Three Loops on an Acidic Face: An Antibody Fv Against a Streptomyces Isochorismatase

The target was isochorismatase from Streptomyces, in a sequence that may be a single domain of the protein: MAMTLAQLRNDVADVLGEDPADIPDDENLVDYGLDSVRLMSLAGRWNRDHGIEVAVTDLSEEPALEKWAVLLGVTG

The binder was an antibody Fv with a heavy chain (HC) and a light chain (LC), each numbered sequentially from its first residue; the starting design was: VH: EVQLVESGGDLVKPGGSLKLSCAASRFDEDVDVMSWVRQTPDKRLEWVATIRKSGSRKYYPDSVKGRFTISRDNAKNTLYLQMSSLRSEDTAMYYCARFAKGALEYWGQGTSVTVSS VL: DVVMTQTPLSLPVSLGDQASISCRSSQSLLDILAGNRLHWYLQKPGQSPKVLMYKVSERASGVSDRFSGSGSGTDFTLKISRVEAEDLGVYFCSQVLYGQYTFGAGTKLELK

A model of the two together, with the target as the first chain:
């Protein structure tokens, strides 16, 4: 199942409790409230909803929205 | 370099209201999280409000929740703090501050608020 | 509510001394992704606070390598290897957990 950029942004905003417009594209999401629990929640959601198999360790290397878009194979 | 200049501090009576302003000399897209922090006469620091770039989410500690409102005008690069129901314990130097890298990176010079009968 | 406790509250020194400032939090500040969410600020006499150290040990731009930070979880230390006149002022530790900022009471570094 393909995930869109809008879905990625909304999922991140949801776990952070923030407005999607306030999620930075290229900043470290850890500085915006991302932690290990929220990251595991995102990875689990993406596996269940989109069939995406991504290691939490891969997401944690560069936790930024634009890096995740590439890693997750996000389509327009 | 970023400069933050607070204004609007005054002497007010308990129960009064006051609106503080913070003018930023430069913004860029990544400097979009702004906060107010106060320093009480005993020199302790207390966070009082945070606002994100969209302005839709505002955060306060319980000590000021319901009495203080943070807002921003992005077109004017200006941050505001509307204070109401002021109490003597709100007496402090009020700083605005810019978030970066998980911390409050830059602070203005402060504006003094005194709440006294 | 996270409580930050600094010791000492006053630290008289001579120039050239080593100085050490302790900060303890009532809850662990460590997350395996985010690291330790502990920062240091310096307020020099007559000035506003300014960030000194990010995330325990990362010096802010322009901060001398005489400053080093260490610690994890609940116990943190800021050290100055050789105190200079420009280091005098009040040092605050701070944390952000659950979207709330709290600060220690400050340690005043002053000439004896």
């Amino acid at each position: 199942m393909a995930m869109t950029l809008a879905q990625l942004r909304n999922d991140v905003a949801d776990v952070l409790g923030e407005d999607p417009a306030d999620i930075p594209d290229d900043e470290n999401l850890v500085d915006y409230g991302l932690d290990s629990v929220r990251l595991m929640s995102l990875a689990g959601r993406w596996n269940r909803d989109h069939g995406i198999e991504v290691a939490v360790t891969d997401l944690s290397e560069e936790p930024a929205l634009e890096k995740w878009a590439v890693l997750l194979g996000v389509t327009g | 370099e970023v400069q933050l200049v607070e204004s609007g501090g005054d002497l007010v009576k308990p129960g009064g209201s006051l609106k503080l302003s913070c003018a930023a000399s430069r913004f860029d897209e990544d400097v979009d999280v702004m906060s107010w922090v106060r320093q009480t006469p005993d020199k302790r620091l207390e966070w009082v409000a945070t606002i994100r770039k969209s302005g839709s989410r505002k955060y306060y500690p319980d000590s000021v929740k319901g009495r203080f409102t943070i807002s921003r005008d992005n077109a004017k690069n200006t941050l505001y703090l509307q204070m109401s129901s002021l109490r003597s314990e709100d007496t402090a130097m009020y700083y605005c501050a810019r978030f970066a890298k998980g911390a409050l990176e830059y602070w203005g010079q402060g504006t003094s608020v005194t709440v006294s009968s | 509510d996270v409580v930050m406790t600094q010791t000492p509250l006053s630290l008289p020194v001579s120039l050239g001394d080593q100085a050490s400032i302790s900060c303890r939090s009532s809850q662990s500040l460590l997350d395996i992704l985010a690291g330790n969410r502990l920062h240091w600020y310096l307020q020099k006499p007559g000035q506003s606070p300014k960030v000194l150290m990010y995330k325990v040990s990362e010096r802010a731009s322009g901060v001398s390598d005489r400053f080093s930070g260490s610690g994890s979880g609940t116990d943190f230390t800021l050290k100055i290897s050789r105190v200079e006149a420009e280091d005098l002022g009040v040092y605050f530790c701070s944390q952000v957990l659950y979207g709330q900022y709290t600060f220690g009471a400050g340690t005043k570094l002053e000439l004896k």

Every structure, contact and outcome below was computed by a prediction model, and none was measured in a laboratory.

HC R52I replaced an arginine in CDR-H2 with isoleucine, and the modelled interface deteriorated sharply. In the starting design, HC Arg52 lay against target Glu18 and Asp22 and formed a salt bridge with Glu18. The model could not place the isoleucine reliably, so there are no new contacts to compare. A likely reason for the drop is that isoleucine has neither a charge nor a polar group to offer two acidic residues. The starting design remained the current lead.

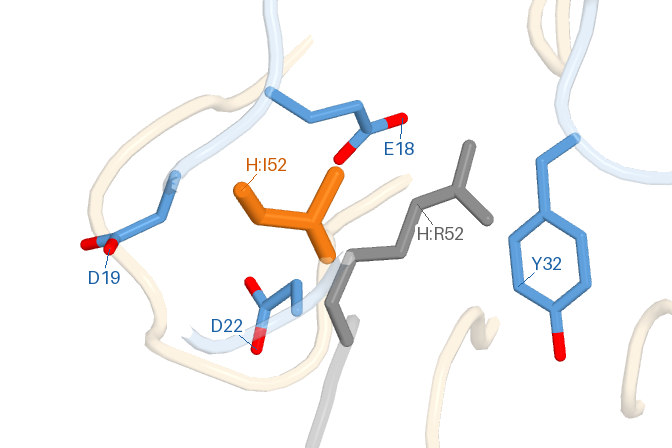
HC R52I, with the old side chain in gray, the new one in orange and target residues Glu18, Asp19, Asp22 and Tyr32 in blue. Only one of the repeated predictions is pictured each time, with dashes for its possible hydrogen bonds; the text counts only contacts that most of the models share.

HC R52S put serine at the same CDR-H2 position, and this design ranked worse than the current lead. The salt bridge to target Glu18 was gone, along with the arginine's contact there. HC Ser52 did hydrogen-bond to target Asp22, and the nearby HC Ser56 gained a hydrogen bond to the same aspartate. A small hydroxyl therefore suited Asp22 but left Glu18 without its partner, and the contacts do not settle how much that loss counted. The lead was unchanged.

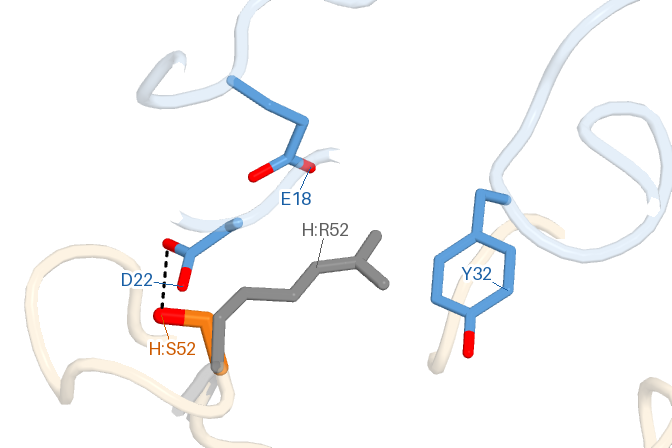
HC R52S, shown with target residues Glu18, Asp22 and Tyr32.

HC K101R exchanged one positively charged residue for another in CDR-H3, and the design scored about level with the current lead. HC Lys101 had made only marginal contact with target Asp31, and HC Arg101 did the same. With the charge kept and so little contact on either side of the swap, there was probably not much to win or lose. The swap was not carried forward.

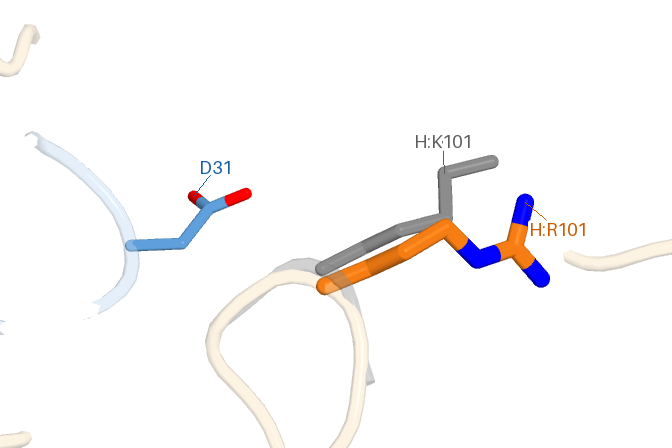
HC K101R, shown with target residue Asp31.

HC K53T removed a positive charge from CDR-H2, and the predicted ranking hardly moved. Both HC Lys53 and its threonine replacement only grazed target Asp22. Elsewhere, HC Val31 came to rest against Asp22, while HC Glu29 and HC Asp30 drew near target Glu27 and Asp25, pairing negative charge with negative charge. Those changes may have offset one another, though the contacts cannot show it. The starting design was still the lead.

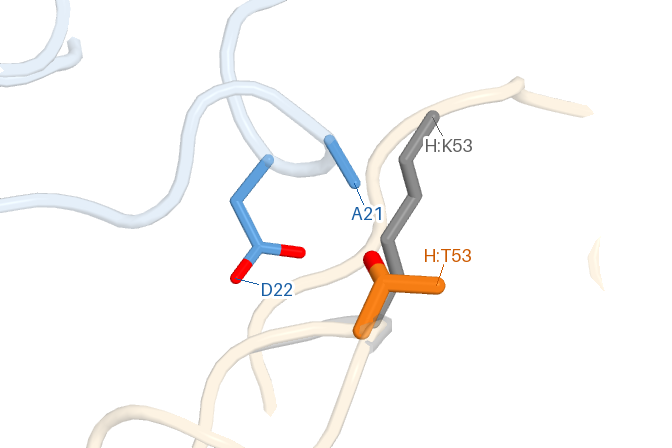
HC K53T, shown with target residues Ala21 and Asp22.

HC R57K, also in CDR-H2, made no clear difference to the modelled interface. HC Arg57 had hydrogen-bonded to the backbone of target Gly17 and rested against Glu18, and HC Lys57 reproduced both contacts. HC Arg52 also picked up a hydrogen bond to the backbone of Asp22 and a contact with Tyr32, while HC Asp32 came close to the like-charged Asp22. The even result fits a position where either long, positively charged side chain can serve. The lead did not change.

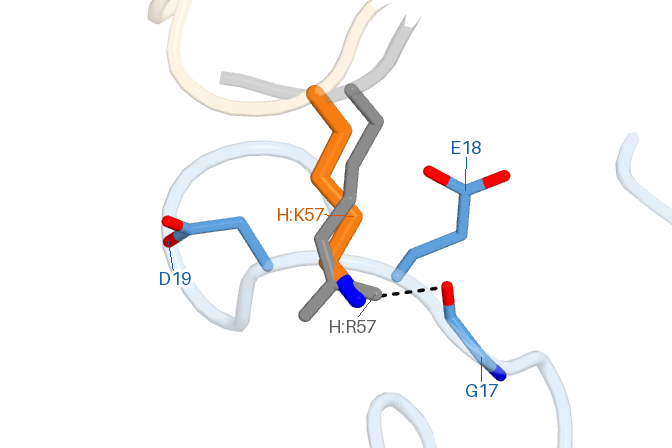
HC R57K, shown with target residues Gly17, Glu18 and Asp19.

HC D32H turned a negatively charged CDR-H1 residue into histidine, and this design ranked better, becoming the current lead. HC Asp32 had scarcely met target Tyr32, whereas HC His32 sat against both Tyr32 and Pro24. On the light chain, Arg37 gained a hydrogen bond to the backbone of target Leu34, and Tyr98 gained contact with Gly33 and a hydrogen bond to Arg38. The gain may have come from the new contacts, or from taking a negative charge away from a strongly acidic surface; this design could not separate the two.

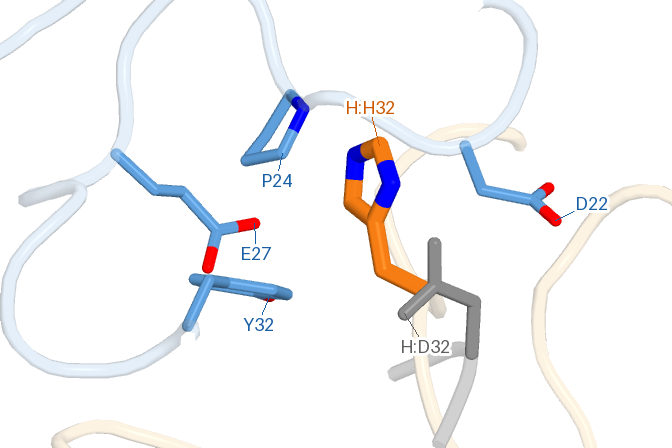
HC D32H, shown with target residues Asp22, Pro24, Glu27 and Tyr32.

LC L33E placed a negative charge in CDR-L1, and the swap was expected to hurt. In the lead, LC Leu33 nestled among target Val30, Leu34, Asp35, Ser36, Leu39 and Ser60. LC Glu33 still touched Ser36, Leu39 and Ser60, reached Val56 and hydrogen-bonded to Ser60, but it no longer met Val30, Leu34 or Asp35. LC Tyr98 also lost its contact with Gly33. A charged group is probably a poor match for a pocket lined largely with greasy side chains, and one hydrogen bond did not make up for it. The lead kept its leucine.

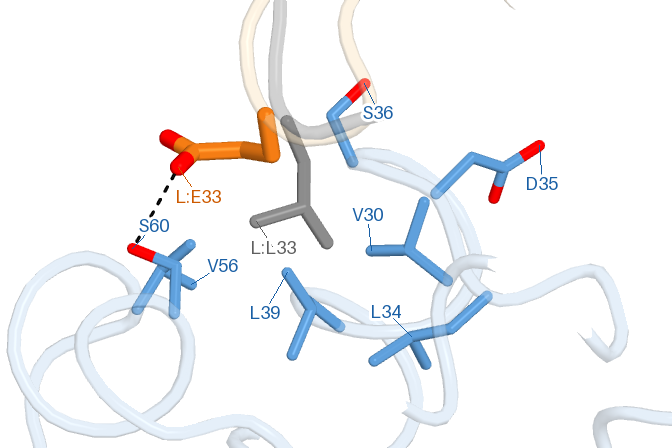
LC L33E, shown with target residues Val30, Leu34, Asp35, Ser36, Leu39, Val56 and Ser60.

LC D31S shortened another CDR-L1 side chain and removed its charge, and the design scored below the current lead. LC Asp31 had an awkward neighbor in target Asp35, which is also negative, but it hydrogen-bonded to both the side chain and the backbone of Ser36. LC Ser31 held no lasting contact with the target. Other losses included the hydrogen bond from LC Arg37 to the backbone of Leu34. The link to Ser36 was apparently worth more than relief from the like charge. LC Asp31 stayed in the lead.

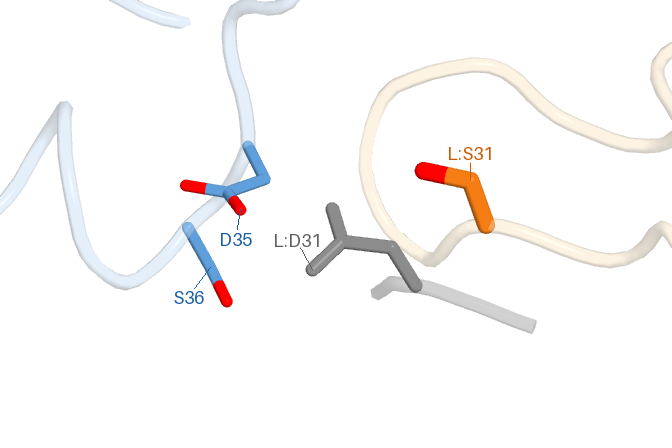
LC D31S, shown with target residues Asp35 and Ser36.

HC H32I returned to CDR-H1 with a greasy side chain in place of histidine, and it ranked about the same as the lead. HC Ile32 kept the contacts with target Pro24 and Tyr32. HC Lys53 gained a hydrogen bond from its backbone to Asp22, while LC Tyr98 lost its contact with Gly33. Neither the ring nor the polarity of histidine therefore seemed essential here. The lead retained HC His32.

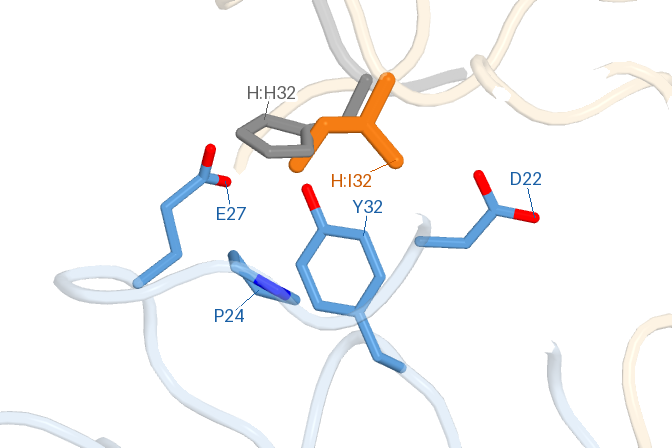
HC H32I, shown with target residues Asp22, Pro24, Glu27 and Tyr32.

HC F99R replaced an aromatic residue in CDR-H3 with a charged one, and the modelled interface became far worse. HC Phe99 had lain against target Asp31 and Tyr32; HC Arg99 made only faint contact with either. The hydrogen bond from LC Arg37 to the backbone of Leu34 disappeared as well. Opposite charge might have been expected to draw arginine to Asp31, but it evidently did not replace the aromatic surface that had met Tyr32. The lead stood.

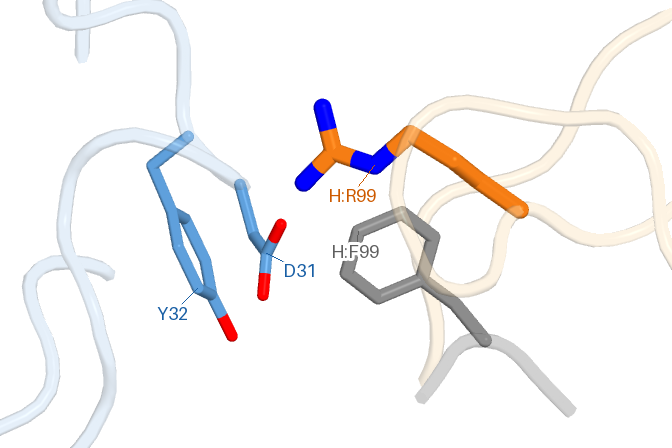
HC F99R, shown with target residues Asp31 and Tyr32.

LC D31W tried a large aromatic side chain where LC D31S had tried a small polar one, and the predicted interface suffered badly. The lead's LC Asp31 was still hydrogen-bonded to target Ser36 beside Asp35. No dependable position emerged for the tryptophan, so its contacts cannot be described. Its bulk, and its lack of the acid group that had served Ser36, are plausible reasons. LC Asp31 was kept again.

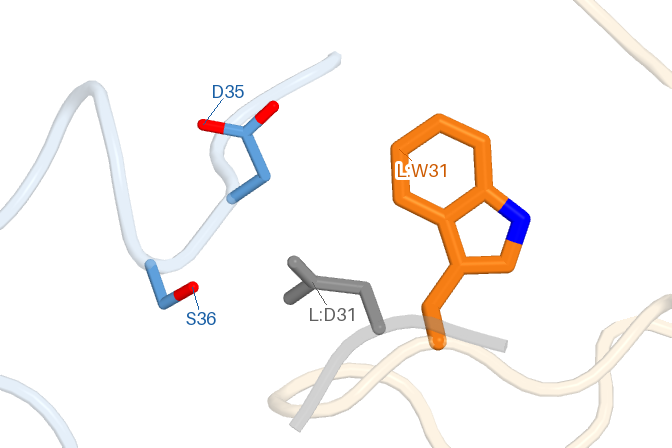
LC D31W, shown with target residues Asp35 and Ser36.

HC H32G stripped the side chain from the CDR-H1 position altogether, and the design was predicted to do about as well as the current lead. HC Gly32 had no steady contact with the target, so the touches on Pro24 and Tyr32 were lost, as was the hydrogen bond from LC Arg37 to the backbone of Leu34. Histidine, isoleucine and glycine thus ranked alike, although only the first two touched the target. That suggests the earlier gain owed more to removing aspartate's negative charge than to anything histidine added. Histidine remained in the lead.

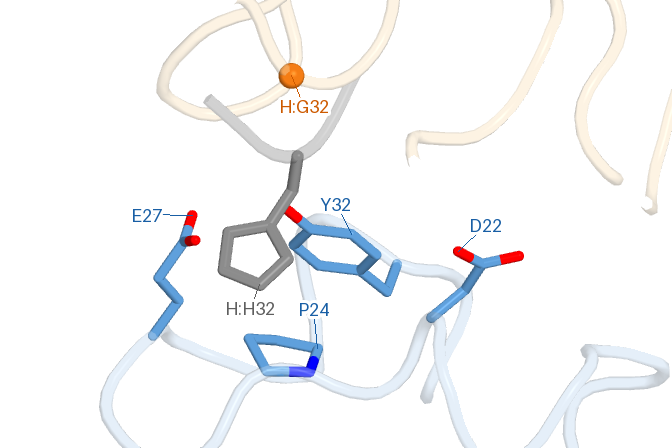
HC H32G, shown with target residues Asp22, Pro24, Glu27 and Tyr32.

HC R52F brought an aromatic ring to CDR-H2, and the design ranked worse than the lead. HC Phe52 rested on target Asp22 but lost the contact and salt bridge with Glu18. Nearby residues partly compensated: HC Arg57 formed a salt bridge with Glu18, and the backbone of HC Lys53 hydrogen-bonded to Asp22. Even so, a nonpolar ring probably has little to offer an aspartate. HC Arg52 stayed in place.

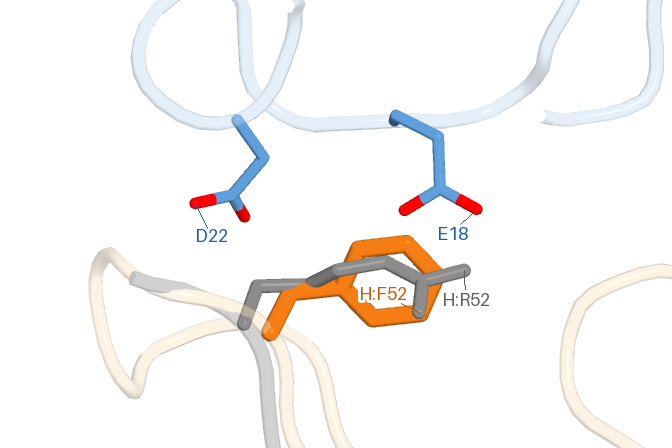
HC R52F, shown with target residues Glu18 and Asp22.

HC R57H swapped arginine for a shorter side chain that is mostly uncharged at neutral pH, and the modelled interface deteriorated. In the lead, HC Arg57 lay against target Glu18. HC His57 touched both Glu18 and Asp19 and hydrogen-bonded to the backbone of Gly17 and Asp19, so it had more local contacts, not fewer. LC Arg37 lost its hydrogen bond to the backbone of Leu34. Since lysine had held level here, the weaker positive charge beside these acids is a reasonable suspect. The lead was unaltered.

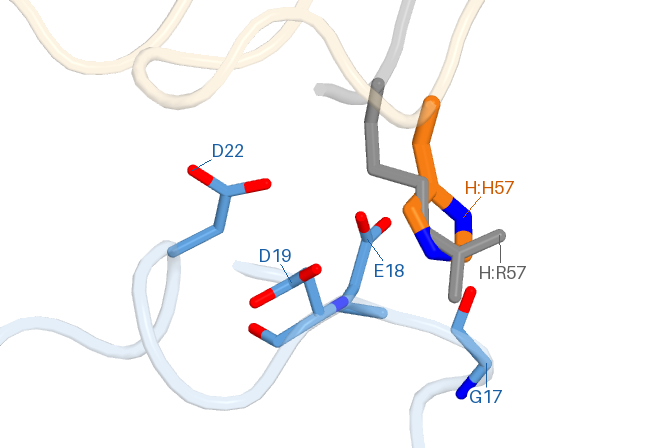
HC R57H, shown with target residues Gly17, Glu18, Asp19 and Asp22.

HC R52T put threonine in CDR-H2, and this design scored above the current lead and replaced it. HC Thr52 gave up the salt bridge with target Glu18 and hydrogen-bonded to Asp22. Around it, HC Lys53 formed a salt bridge with Glu27, and LC Tyr98 came up against Glu18 and Tyr32. HC His32 lost its contacts with Pro24 and Tyr32, and HC Ser56 its hydrogen bond to Asp19. Serine had made the same bond to Asp22 and ranked worse, but in the starting design, without HC His32. The contact at position 52 therefore cannot explain the gain by itself; the new salt bridge nearby may have contributed.

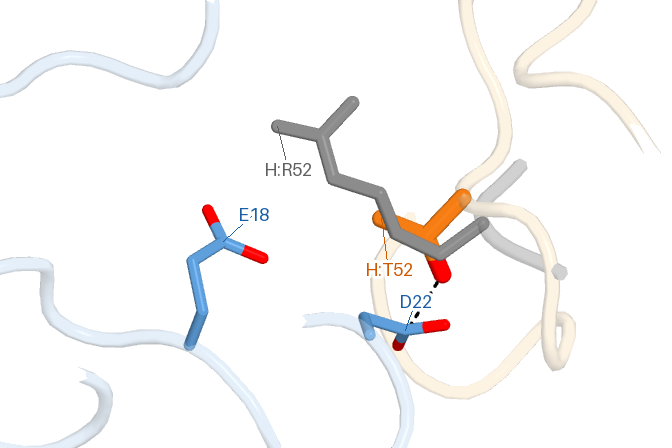
HC R52T, shown with target residues Glu18 and Asp22.

HC K53R kept the positive charge next door in CDR-H2, yet the design ranked far below the new lead. HC Arg53 preserved the salt bridge with target Glu27 and added contact and hydrogen bonds with Asp22, including one from its own backbone. HC Arg57 also gained contact with Gly17, while LC Arg37 lost a hydrogen bond to the backbone of Val30. The listed contacts do not account for so large a drop. Arginine's greater bulk may have fitted poorly, but that is only a guess. HC Lys53 was retained.

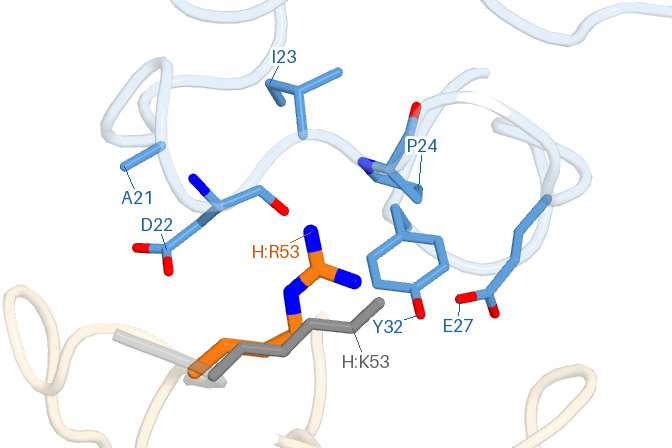
HC K53R, shown with target residues Ala21, Asp22, Ile23, Pro24, Glu27 and Tyr32.

LC G99F gave CDR-L3 an aromatic side chain where there had been none, and the modelled interface improved, making this design the lead. LC Gly99 had held no steady contact with the target. LC Phe99 lay against target Tyr32, and the adjacent LC Tyr98 gained contact with Gly33. Two aromatic residues meeting is a plausible source of the benefit.

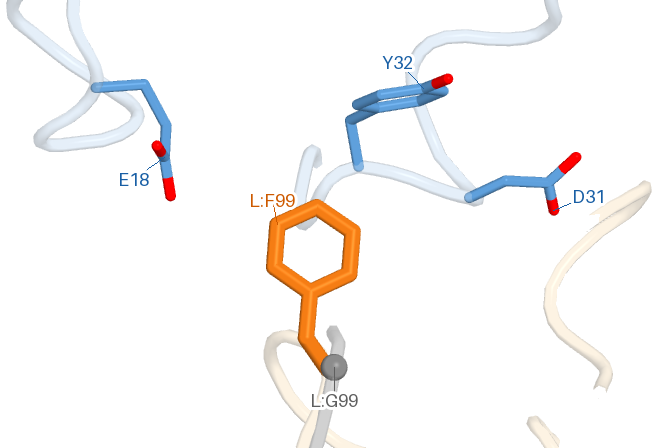
LC G99F, shown with target residues Glu18, Asp31 and Tyr32.

This was the best design overall, carrying HC D32H, HC R52T and LC G99F, and it ranked far better than the starting design: VH: EVQLVESGGDLVKPGGSLKLSCAASRFDEDVHVMSWVRQTPDKRLEWVATITKSGSRKYYPDSVKGRFTISRDNAKNTLYLQMSSLRSEDTAMYYCARFAKGALEYWGQGTSVTVSS VL: DVVMTQTPLSLPVSLGDQASISCRSSQSLLDILAGNRLHWYLQKPGQSPKVLMYKVSERASGVSDRFSGSGSGTDFTLKISRVEAEDLGVYFCSQVLYFQYTFGAGTKLELK

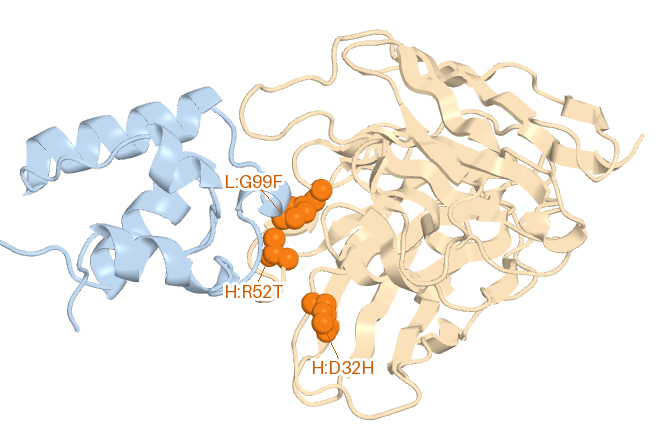
The whole final complex, with the target in pale blue, the binder in pale orange and the side chains that differ from the start as orange spheres.

Taken together, the predictions favor a binder that answers an acidic surface with well-placed positive and polar groups, and meets its few greasy or aromatic spots in kind. In CDR-H2, position 57 wants a long, positively charged side chain near target Glu18; arginine and lysine ranked alike, and histidine fell behind. At position 53, lysine bridged Glu27 in the final design and arginine was strongly disfavored, although threonine had been tolerated in the starting design. At position 52, threonine beside Asp22 was favored once HC His32 was present. Isoleucine and phenylalanine were not, and serine's poorer showing came in a different background, so a hydroxyl alone is no guarantee.

Target Tyr32 is best met by aromatic side chains: HC Phe99, which arginine could not replace, and LC Phe99. In CDR-L1, position 33 calls for a greasy residue such as leucine among Val30, Leu34 and Leu39, and position 31 for aspartate hydrogen-bonded to Ser36, despite the nearby Asp35. In CDR-H1, the main point at position 32 is to avoid aspartate, since histidine, isoleucine and glycine served about equally well. HC position 101 accepted lysine or arginine. Other contacts in the final design, such as LC Lys55 with Asp31 and HC Tyr59 with Glu18, fit the same pattern but were never varied, so their importance remains untested even in the model.